# Reading an antibody interface on IgLON5

The target is an Ig-like C2-type domain of human IgLON family member 5. The binder is an antibody Fv with two chains, VH and VL, and each chain shown is numbered sequentially rather than by an antibody scheme.

Target sequence: PARIVNISSPVTVNEGGNVNLLCLAVGRPEPTVTWRQLRDGFTSEGEILEISDIQRGQAGEYECVTHNGVNSAPDSRRVLVTVNYP

Starting design: VH: QVQLQESGPGLVKPSQTLSLTCTVSAYSITSRDYWNWIRQHPGKGLEWIGYIYYRGITYYNPSLKSRVTISRDTSKNQFSLKLSSVTAADTAVYYCARLERIRRELSWGQGTTLTVSS VL: DIQMTQSPSSLSASVGDRVTITCRASQNVEFLLAWYQQKPGKVPKPLIYSASNLASGVPSRFSGSGSGTDFTLTISSLQPEDVATYFCHQSLPRPWTFGAGTKLELK

Folding the sequences together gives this model.
């Protein structure tokens, strides 16, 4: 089954900055990794989520979801992104 | 141990398209690892060109993005680089390399020298 | 683009010396930092992966440390075969980038 072995710590960034979130998972078969924002339906495929020129409205919890088809409940974890602005 | 071997021309004229192929053995390019092209200019450091990832997803260095295409042929276990509109500045040793996705360790090919000259 | 700054750009040391090479990232790369050794005319060889783990077949005199933005490669007792150029490489923010290298020579 899929298992997350490394994930980025919560991030604080100034508005206009760049965010890179990492989520690494293991399992057999090798899992897919998807990032999503909980409230928007946003998704992005891959271990690295890159957000360029982040705006205050993009702050919040992002969830790494891993899946390899072995079980009905994929492994997932959340990362808080805080955006500072004047 | 994964083995990677670059192949392609050693000399290309300015404005032509460079085409290189990496043949991979002892490991499948359909794995979740990153299949990279990297180059090293004479007397200079290393420059990452881009990768192709599982399911054919690609990412290119923005400095080269308009001129670069990376593709793969899974039936031959090969991935390829095309670099268009070459100039003398593209003269370098070109490496293909596997980045193992968990360790973040590169396994390097043998390198192939490309010279761009009239 | 993320800058990887290596220090020093070159150094000379005697056999048996402790050698320290640093790599500084302009942004957080967490643990996604590796070190490679390259001798003239040869392909780069892995030394350290994930900041601090020895690559296969690498002598125990090599070690890596650091996380985030500041990283160190240490050779505890320099040997003649360690003469080479050393590069750091980060694989988190894209484009992935290398340090400019540290050329290590014997005195």
């Amino acid at each position: 089954p899929a298992r997350i072995v490394n994930i980025s710590s919560p991030v604080t960034v100034n508005e206009g900055g760049n965010v890179n979130l990492l989520c690494l998972a293991v399992g057999r078969p090798e899992p897919t990794v998807t990032w999503r924002q909980l409230r928007d339906g946003f998704t992005s495929e891959g271990e690295i989520l890159e957000i360029s020129d982040i705006q205050r409205g993009q702050a919040g919890e992002y969830e790494c979801v891993t899946h390899n088809g072995v079980n009905s409940a994929p492994d997932s974890r959340r990362v808080l992104v805080t955006v500072n602005y004047p | 141990q994964v083995q990677l071997q670059e192949s392609g021309p050693g000399l290309v004229k300015p404005s032509q398209t460079l085409s290189l192929t990496c043949t991979v053995s002892a490991y499948s390019i359909t794995s979740r690892d990153y299949w990279n092209w990297i180059r090293q200019h004479p007397g200079k450091g290393l420059e990452w060109i881009g990768y192709i990832y599982y399911r054919g997803i690609t990412y290119y260095n923005p400095s080269l993005k308009s001129r670069v295409t990376i593709s793969r042929d899974t039936s031959k276990n090969q991935f390829s680089l095309k670099l268009s509109s070459v100039t003398a500045a593209d003269t370098a040793v070109y490496y293909c390399a596997r980045l193992e996705r968990i360790r973040r360790e590169l396994s390097w090919g043998q390198g192939t020298t490309l010279t761009v000259s009239s | 683009d993320i800058q990887m700054t290596q220090s020093p750009s070159s150094l000379s040391a005697s056999v048996g010396d402790r050698v320290t090479i640093t790599c500084r990232a302009s942004q957080n790369v967490e643990f996604l930092l590796a070190w490679y050794q390259q001798k003239p005319g040869k392909v780069p060889k892995p030394l350290i992966y994930s900041a601090s783990n020895l690559a296969s077949g690498v002598p125990s005199r090599f070690s890596g440390s650091g996380s985030g933005t500041d990283f160190t490669l240490t050779i505890s007792s320099l040997q003649p075969e360690d003469v080479a150029t050393y590069f750091c490489h980060q694989s988190l923010p894209r484009p992935w980038t290398f340090g400019a290298g540290t050329k290590l020579e014997l005195k």

The target's site combines a largely nonpolar stretch of strands, including Leu22, Leu24, Val26 and Ile48, with the acidic Glu30, Glu45, Glu47 and Glu50. Every structure and binding outcome here is computed, not measured. Each variant is built on the running best, initially the starting design, and compared with it.

## The leucine patch and the glutamates

Would the variant with VL Phe31 to Tyr and VL Arg94 to Ile bind less well than the running best?

Prediction: Yes, far less well. VL Phe31 lies against the target's Asn6, Leu22 and Leu24, while VL Arg94 rests on Ile48 and forms a salt bridge with Glu50. The variant cannot be placed reliably, so its contacts are unknown. Isoleucine cannot supply that salt bridge, but either replacement could be responsible.

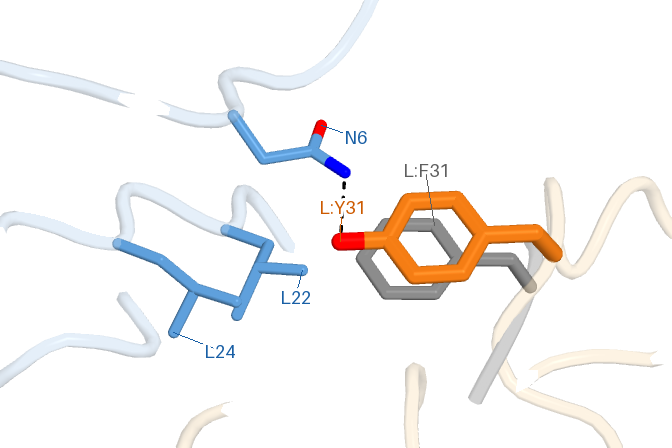
VL Phe31 to Tyr near Asn6, Leu22 and Leu24, with the old side chain gray, the new one orange and target residues blue. Throughout, dashed lines are the polar contacts of just the one model drawn; the description keeps to bonds found in a majority of the models.

Is the variant with VH Arg55 to Tyr and VH Arg104 to Asp worse at binding than the running best?

Prediction: Yes, far worse. These arginines pair with the target's Glu45 and Glu47, respectively, and the variant yields no trustworthy model of the complex. Removing positive charges and adding a negative one plausibly suits this acidic surface poorly, though the two effects cannot be separated.

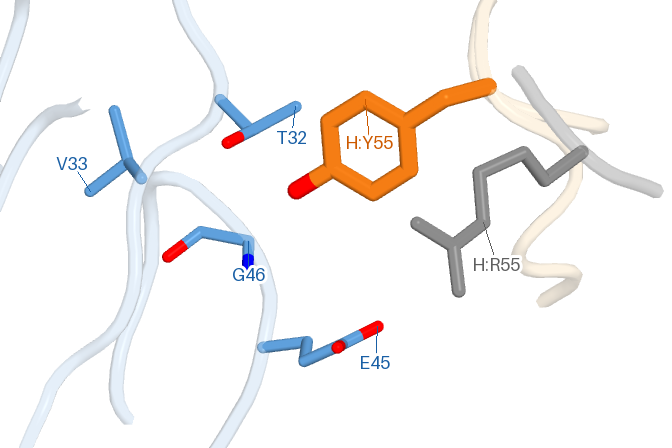
VH Arg55 to Tyr near the target's Thr32, Val33, Glu45 and Gly46.

What consequence does VH Tyr34 to Phe have for binding?

Prediction: Binding becomes weaker. The tyrosine, in CDR-H1, hydrogen-bonds to the target's Glu47, whereas phenylalanine only grazes it. VL Arg94 gains contact with the target's Glu50, but not enough to compensate. Since only a hydroxyl is removed, its hydrogen bond probably matters.

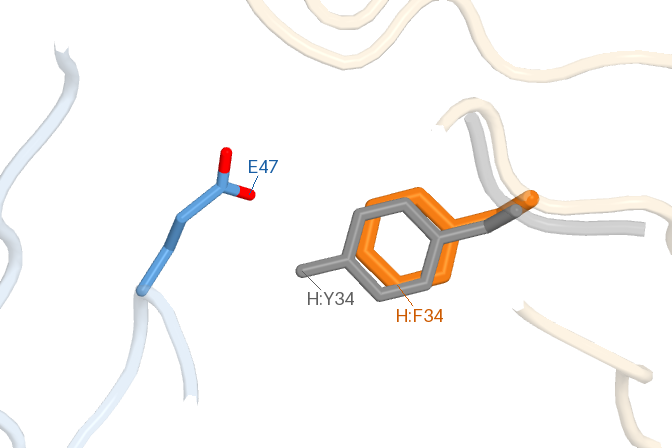
VH Tyr34 to Phe beside the target's Glu47.

Would one anticipate weaker binding from VH Arg101 to Lys together with VL Pro93 to Asn?

Prediction: Yes, much weaker binding is anticipated. VH Arg101 forms salt bridges with the target's Glu30 and Glu47 and a hydrogen bond to the Ala25 backbone; lysine keeps only Glu30. VL Asn93 retains proline's contact with the target's Asn20 and adds hydrogen bonds to Asn20 and Glu50, but VL Glu30 and Leu92 lose contacts. The cost could lie in losing arginine's branched tip, proline's rigidity, or both.

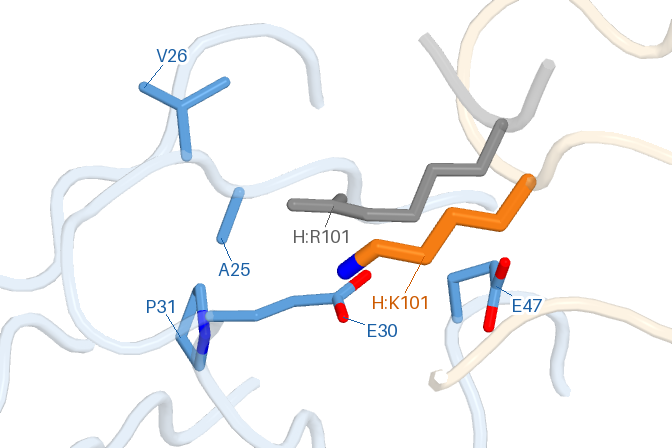
VH Arg101 to Lys among the target's Ala25, Glu30, Pro31 and Glu47.

## Around CDR-L3

What happens to binding if we go with VH Ile57 to Arg and VL Leu92 to Phe?

Prediction: It improves. VH Ile57 hardly reaches the target's Glu45, while arginine hydrogen-bonds to its backbone. VL Phe92 keeps leucine's contacts with the target's Asn20, Leu22 and Ile48 and adds Leu21, suggesting that the ring covers this patch more fully. The credit cannot be divided, and both replacements enter the running best.

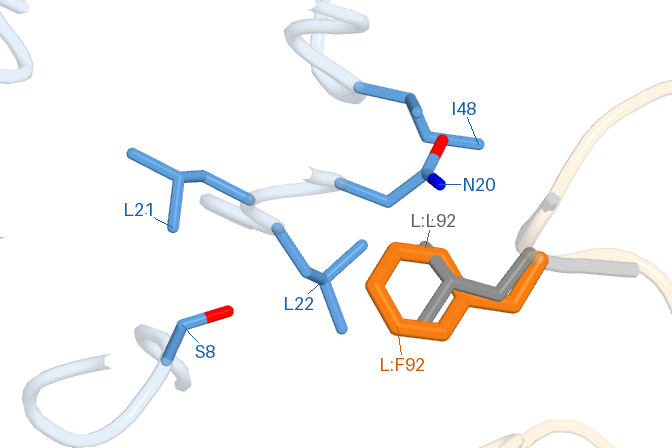
VL Leu92 to Phe against the target's Asn20, Leu21, Leu22 and Ile48.

In what direction, if any, would VL Ser91 to Tyr move binding?

Prediction: Sharply downward. Both residues merely brush the target's Ile48, so the ring earns no new contact of its own. Elsewhere, VH Ile102 loses the target's Val26, and VH Arg32 loses a backbone hydrogen bond to Glu30. The added bulk may disturb neighbouring loops, though the contacts do not establish this.

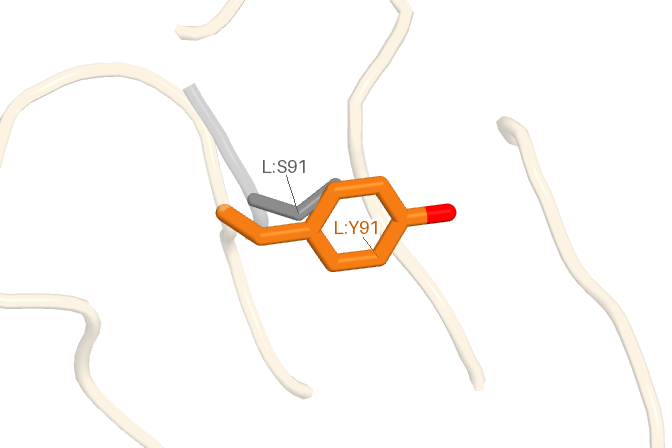
VL Ser91 to Tyr, with no target residue near enough to be drawn.

Would the VL Arg94 to Pro variant bind less well than the running best?

Prediction: Yes, less well. Arginine lays its long chain against the target's Ile48 and its charge against Glu50; proline just skims Glu50. Gains elsewhere, including a hydrogen bond from VH Tyr59 to that glutamate, do not make up the difference. Reach and charge seem useful here, although proline may also alter the loop.

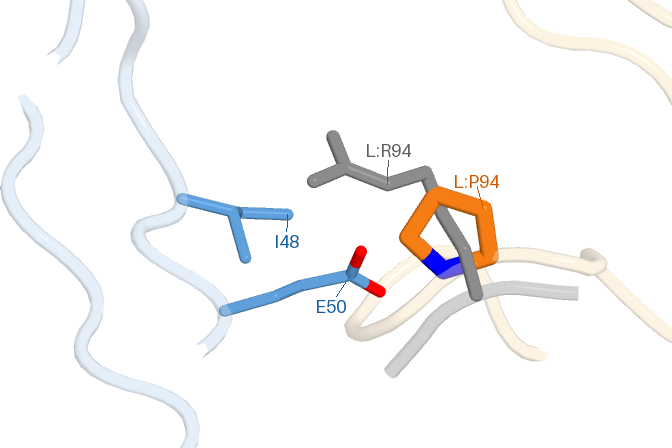
VL Arg94 to Pro near the target's Ile48 and Glu50.

Is the VL Phe92 to Pro variant worse at binding than the running best?

Prediction: Yes, far worse. Proline still meets the target's Asn20 and Leu22 but gives up Leu21 and Ile48. It probably covers too little of the patch, and it also constrains the backbone.

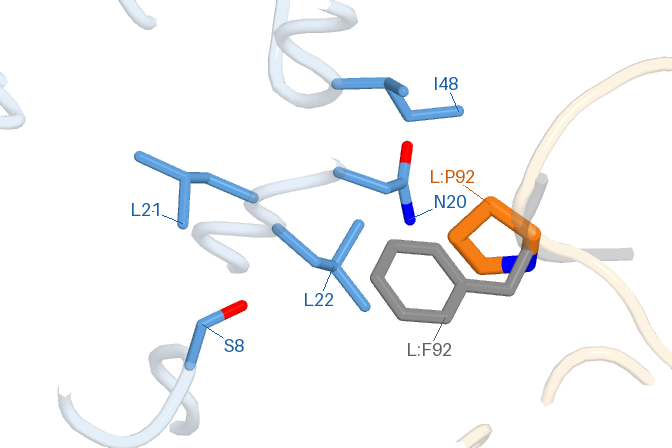
VL Phe92 to Pro facing the target's Asn20, Leu21, Leu22 and Ile48.

What consequence does VL Phe92 to Trp have for binding?

Prediction: Binding becomes much weaker. Tryptophan touches the same target residues as phenylalanine, so its own contacts do not explain the drop. The adjacent VL Pro93 loses the target's Asn20, hinting that the larger ring pushes the loop out of place.

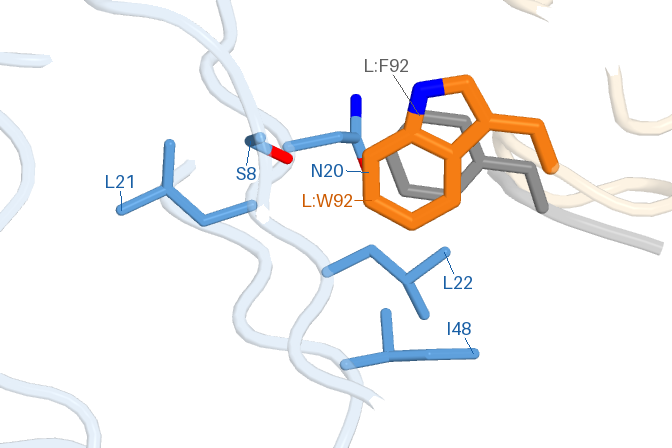
VL Phe92 to Trp at the target's Asn20, Leu21, Leu22 and Ile48.

Would one anticipate weaker binding from VH Arg32 to Tyr together with VL Arg94 to Val?

Prediction: Yes, far weaker binding is anticipated. VH Tyr32 leans on the target's Glu30 and Thr32 without arginine's hydrogen bonds to Glu30 and Pro31. VL Val94 loses the target's Ile48 and the Glu50 salt bridge. That echoes proline at the same position, but the tyrosine may also contribute.

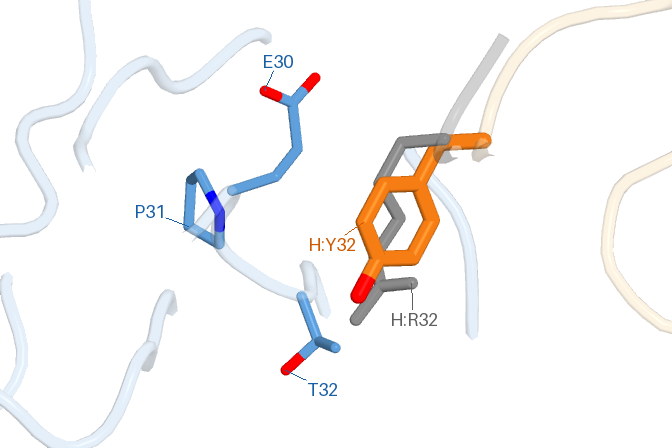
VH Arg32 to Tyr near the target's Glu30, Pro31 and Thr32.

What happens to binding if we go with VH Arg101 to Lys and VL Phe92 to Gly?

Prediction: Binding gets much weaker. This time VH Lys101 keeps the salt bridges to the target's Glu30 and Glu47, though not the Ala25 hydrogen bond. VL Gly92 makes no lasting contact with the patch that phenylalanine covers. The missing ring is a likely cause, but lysine is never tested alone.

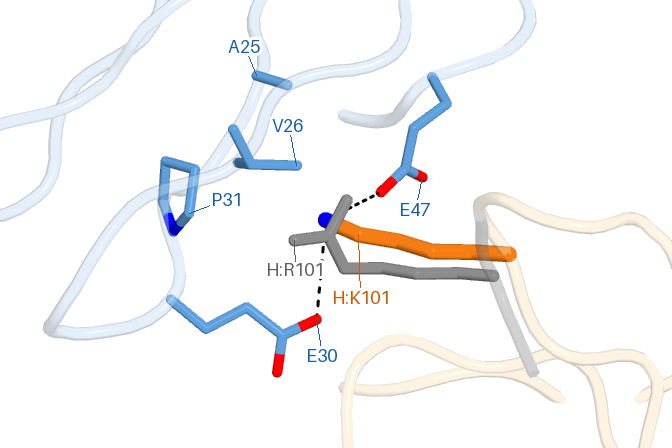
VH Arg101 to Lys near the target's Ala25, Val26, Glu30 and Glu47.

## The VH loops and their VL partners

In what direction, if any, would VH Ile102 to Tyr with VL Phe31 to Ser move binding?

Prediction: Upward. In CDR-H3, tyrosine keeps isoleucine's contact with the target's Val26 and extends to Val5. VL Phe31, by now touching only the target's Asn6, becomes a serine with no persistent contact. VH Tyr53 and Arg55 settle against the target's Gly46 and Glu45, and VH Arg101 shifts its hydrogen bond from Ala25 to Pro31. Wider nonpolar coverage may help, but neither replacement is isolated. Both join the running best.

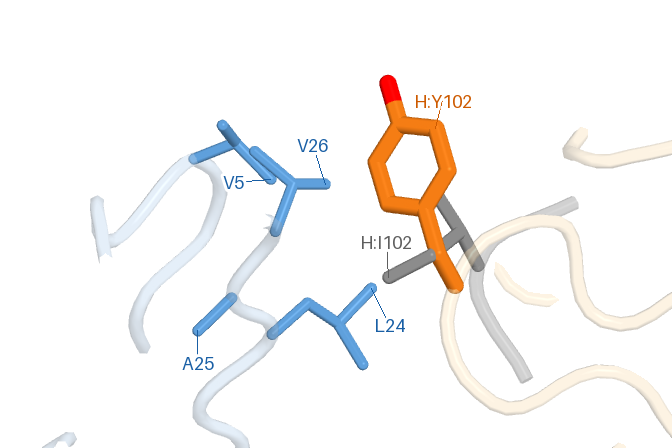
VH Ile102 to Tyr over the target's Val5, Leu24, Ala25 and Val26.

Would the variant with VH Tyr54 to Arg and VL Phe92 to Val bind less well than the running best?

Prediction: Yes, far less well. VH Tyr54 only lightly touches the target's Pro31 and Thr32, while VL Phe92 spans Asn20, Leu21, Leu22 and Ile48. No dependable arrangement emerges for the variant. Valine may be too small for that patch, though the arginine's share is unknown.

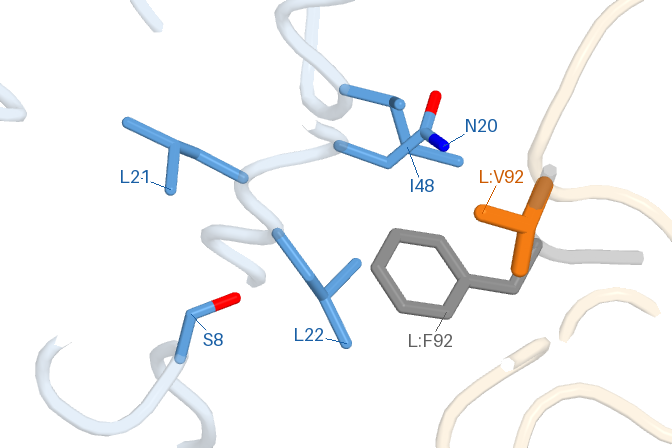
VL Phe92 to Val opposite the target's Asn20, Leu21, Leu22 and Ile48.

Is the VH Arg57 to His variant worse at binding than the running best?

Prediction: No, they're comparable. This CDR-H2 arginine now only skirts the target's Ser44 and Glu45. Histidine rests against Glu45, and VH Tyr59 gains a hydrogen bond to the target's Glu50. The position seems not to need arginine specifically, but the running best keeps it.

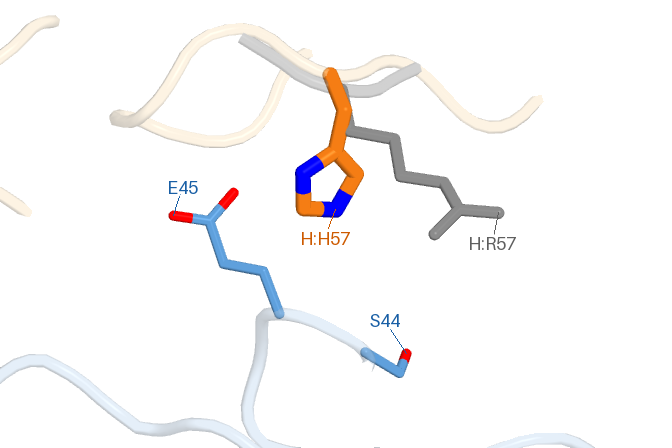
VH Arg57 to His beside the target's Ser44 and Glu45.

What consequence does VH Arg32 to Ser have for binding?

Prediction: Binding becomes stronger. A salt bridge with the target's Glu30 gives way to a hydrogen bond, and VH Tyr53 gains contact with Glu45. A short polar side chain may let the loops seat better, so even an acidic partner need not call for a positive charge. The serine enters the running best.

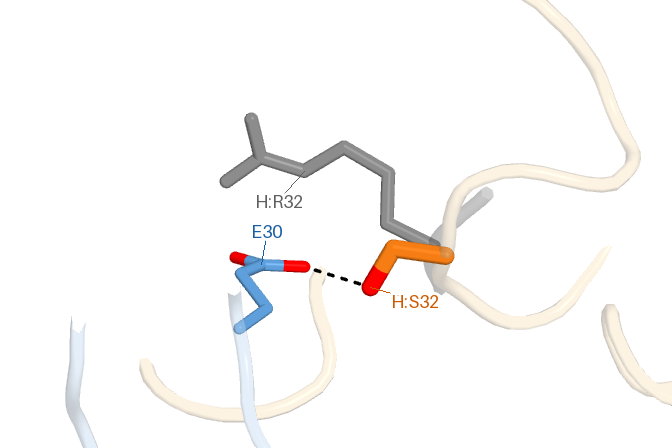
VH Arg32 to Ser next to the target's Glu30.

## The whole interface

The best design carries VH Arg32 to Ser, Ile57 to Arg and Ile102 to Tyr, plus VL Phe31 to Ser and Leu92 to Phe. It is predicted to bind far better than the start, with a confidently modelled interface.

Final design: VH: QVQLQESGPGLVKPSQTLSLTCTVSAYSITSSDYWNWIRQHPGKGLEWIGYIYYRGRTYYNPSLKSRVTISRDTSKNQFSLKLSSVTAADTAVYYCARLERYRRELSWGQGTTLTVSS VL: DIQMTQSPSSLSASVGDRVTITCRASQNVESLLAWYQQKPGKVPKPLIYSASNLASGVPSRFSGSGSGTDFTLTISSLQPEDVATYFCHQSFPRPWTFGAGTKLELK

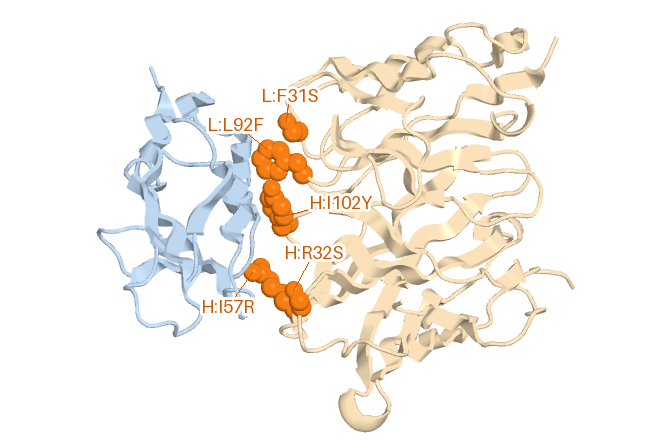
The final complex, with the target pale blue, the binder pale orange and side chains that differ from the start as orange spheres.

On the target's nonpolar strands, the predictions favor well-fitted aromatic rings. VL Phe92 covers Asn20, Leu21, Leu22 and Ile48, and VH Tyr102 covers Val5, Leu24 and Val26, although each arrives alongside another replacement.

At the target's glutamates, they favor hydroxyls and well-placed arginines: VH Ser32 at Glu30, VH Tyr34 at Glu47, and VL Arg94 reaching across Ile48 to Glu50. VH Arg55 and Arg101 also pair with Glu45 and Glu47, but their individual importance is less certain. VH position 57 accepts arginine or histidine.

The predictions argue against removing the hydroxyl of VH Tyr34, putting a bulky ring at VL position 91, or placing a short uncharged residue at VL position 94. At VL position 92, both proline and tryptophan fare much worse than phenylalanine, suggesting that fit matters more than size alone.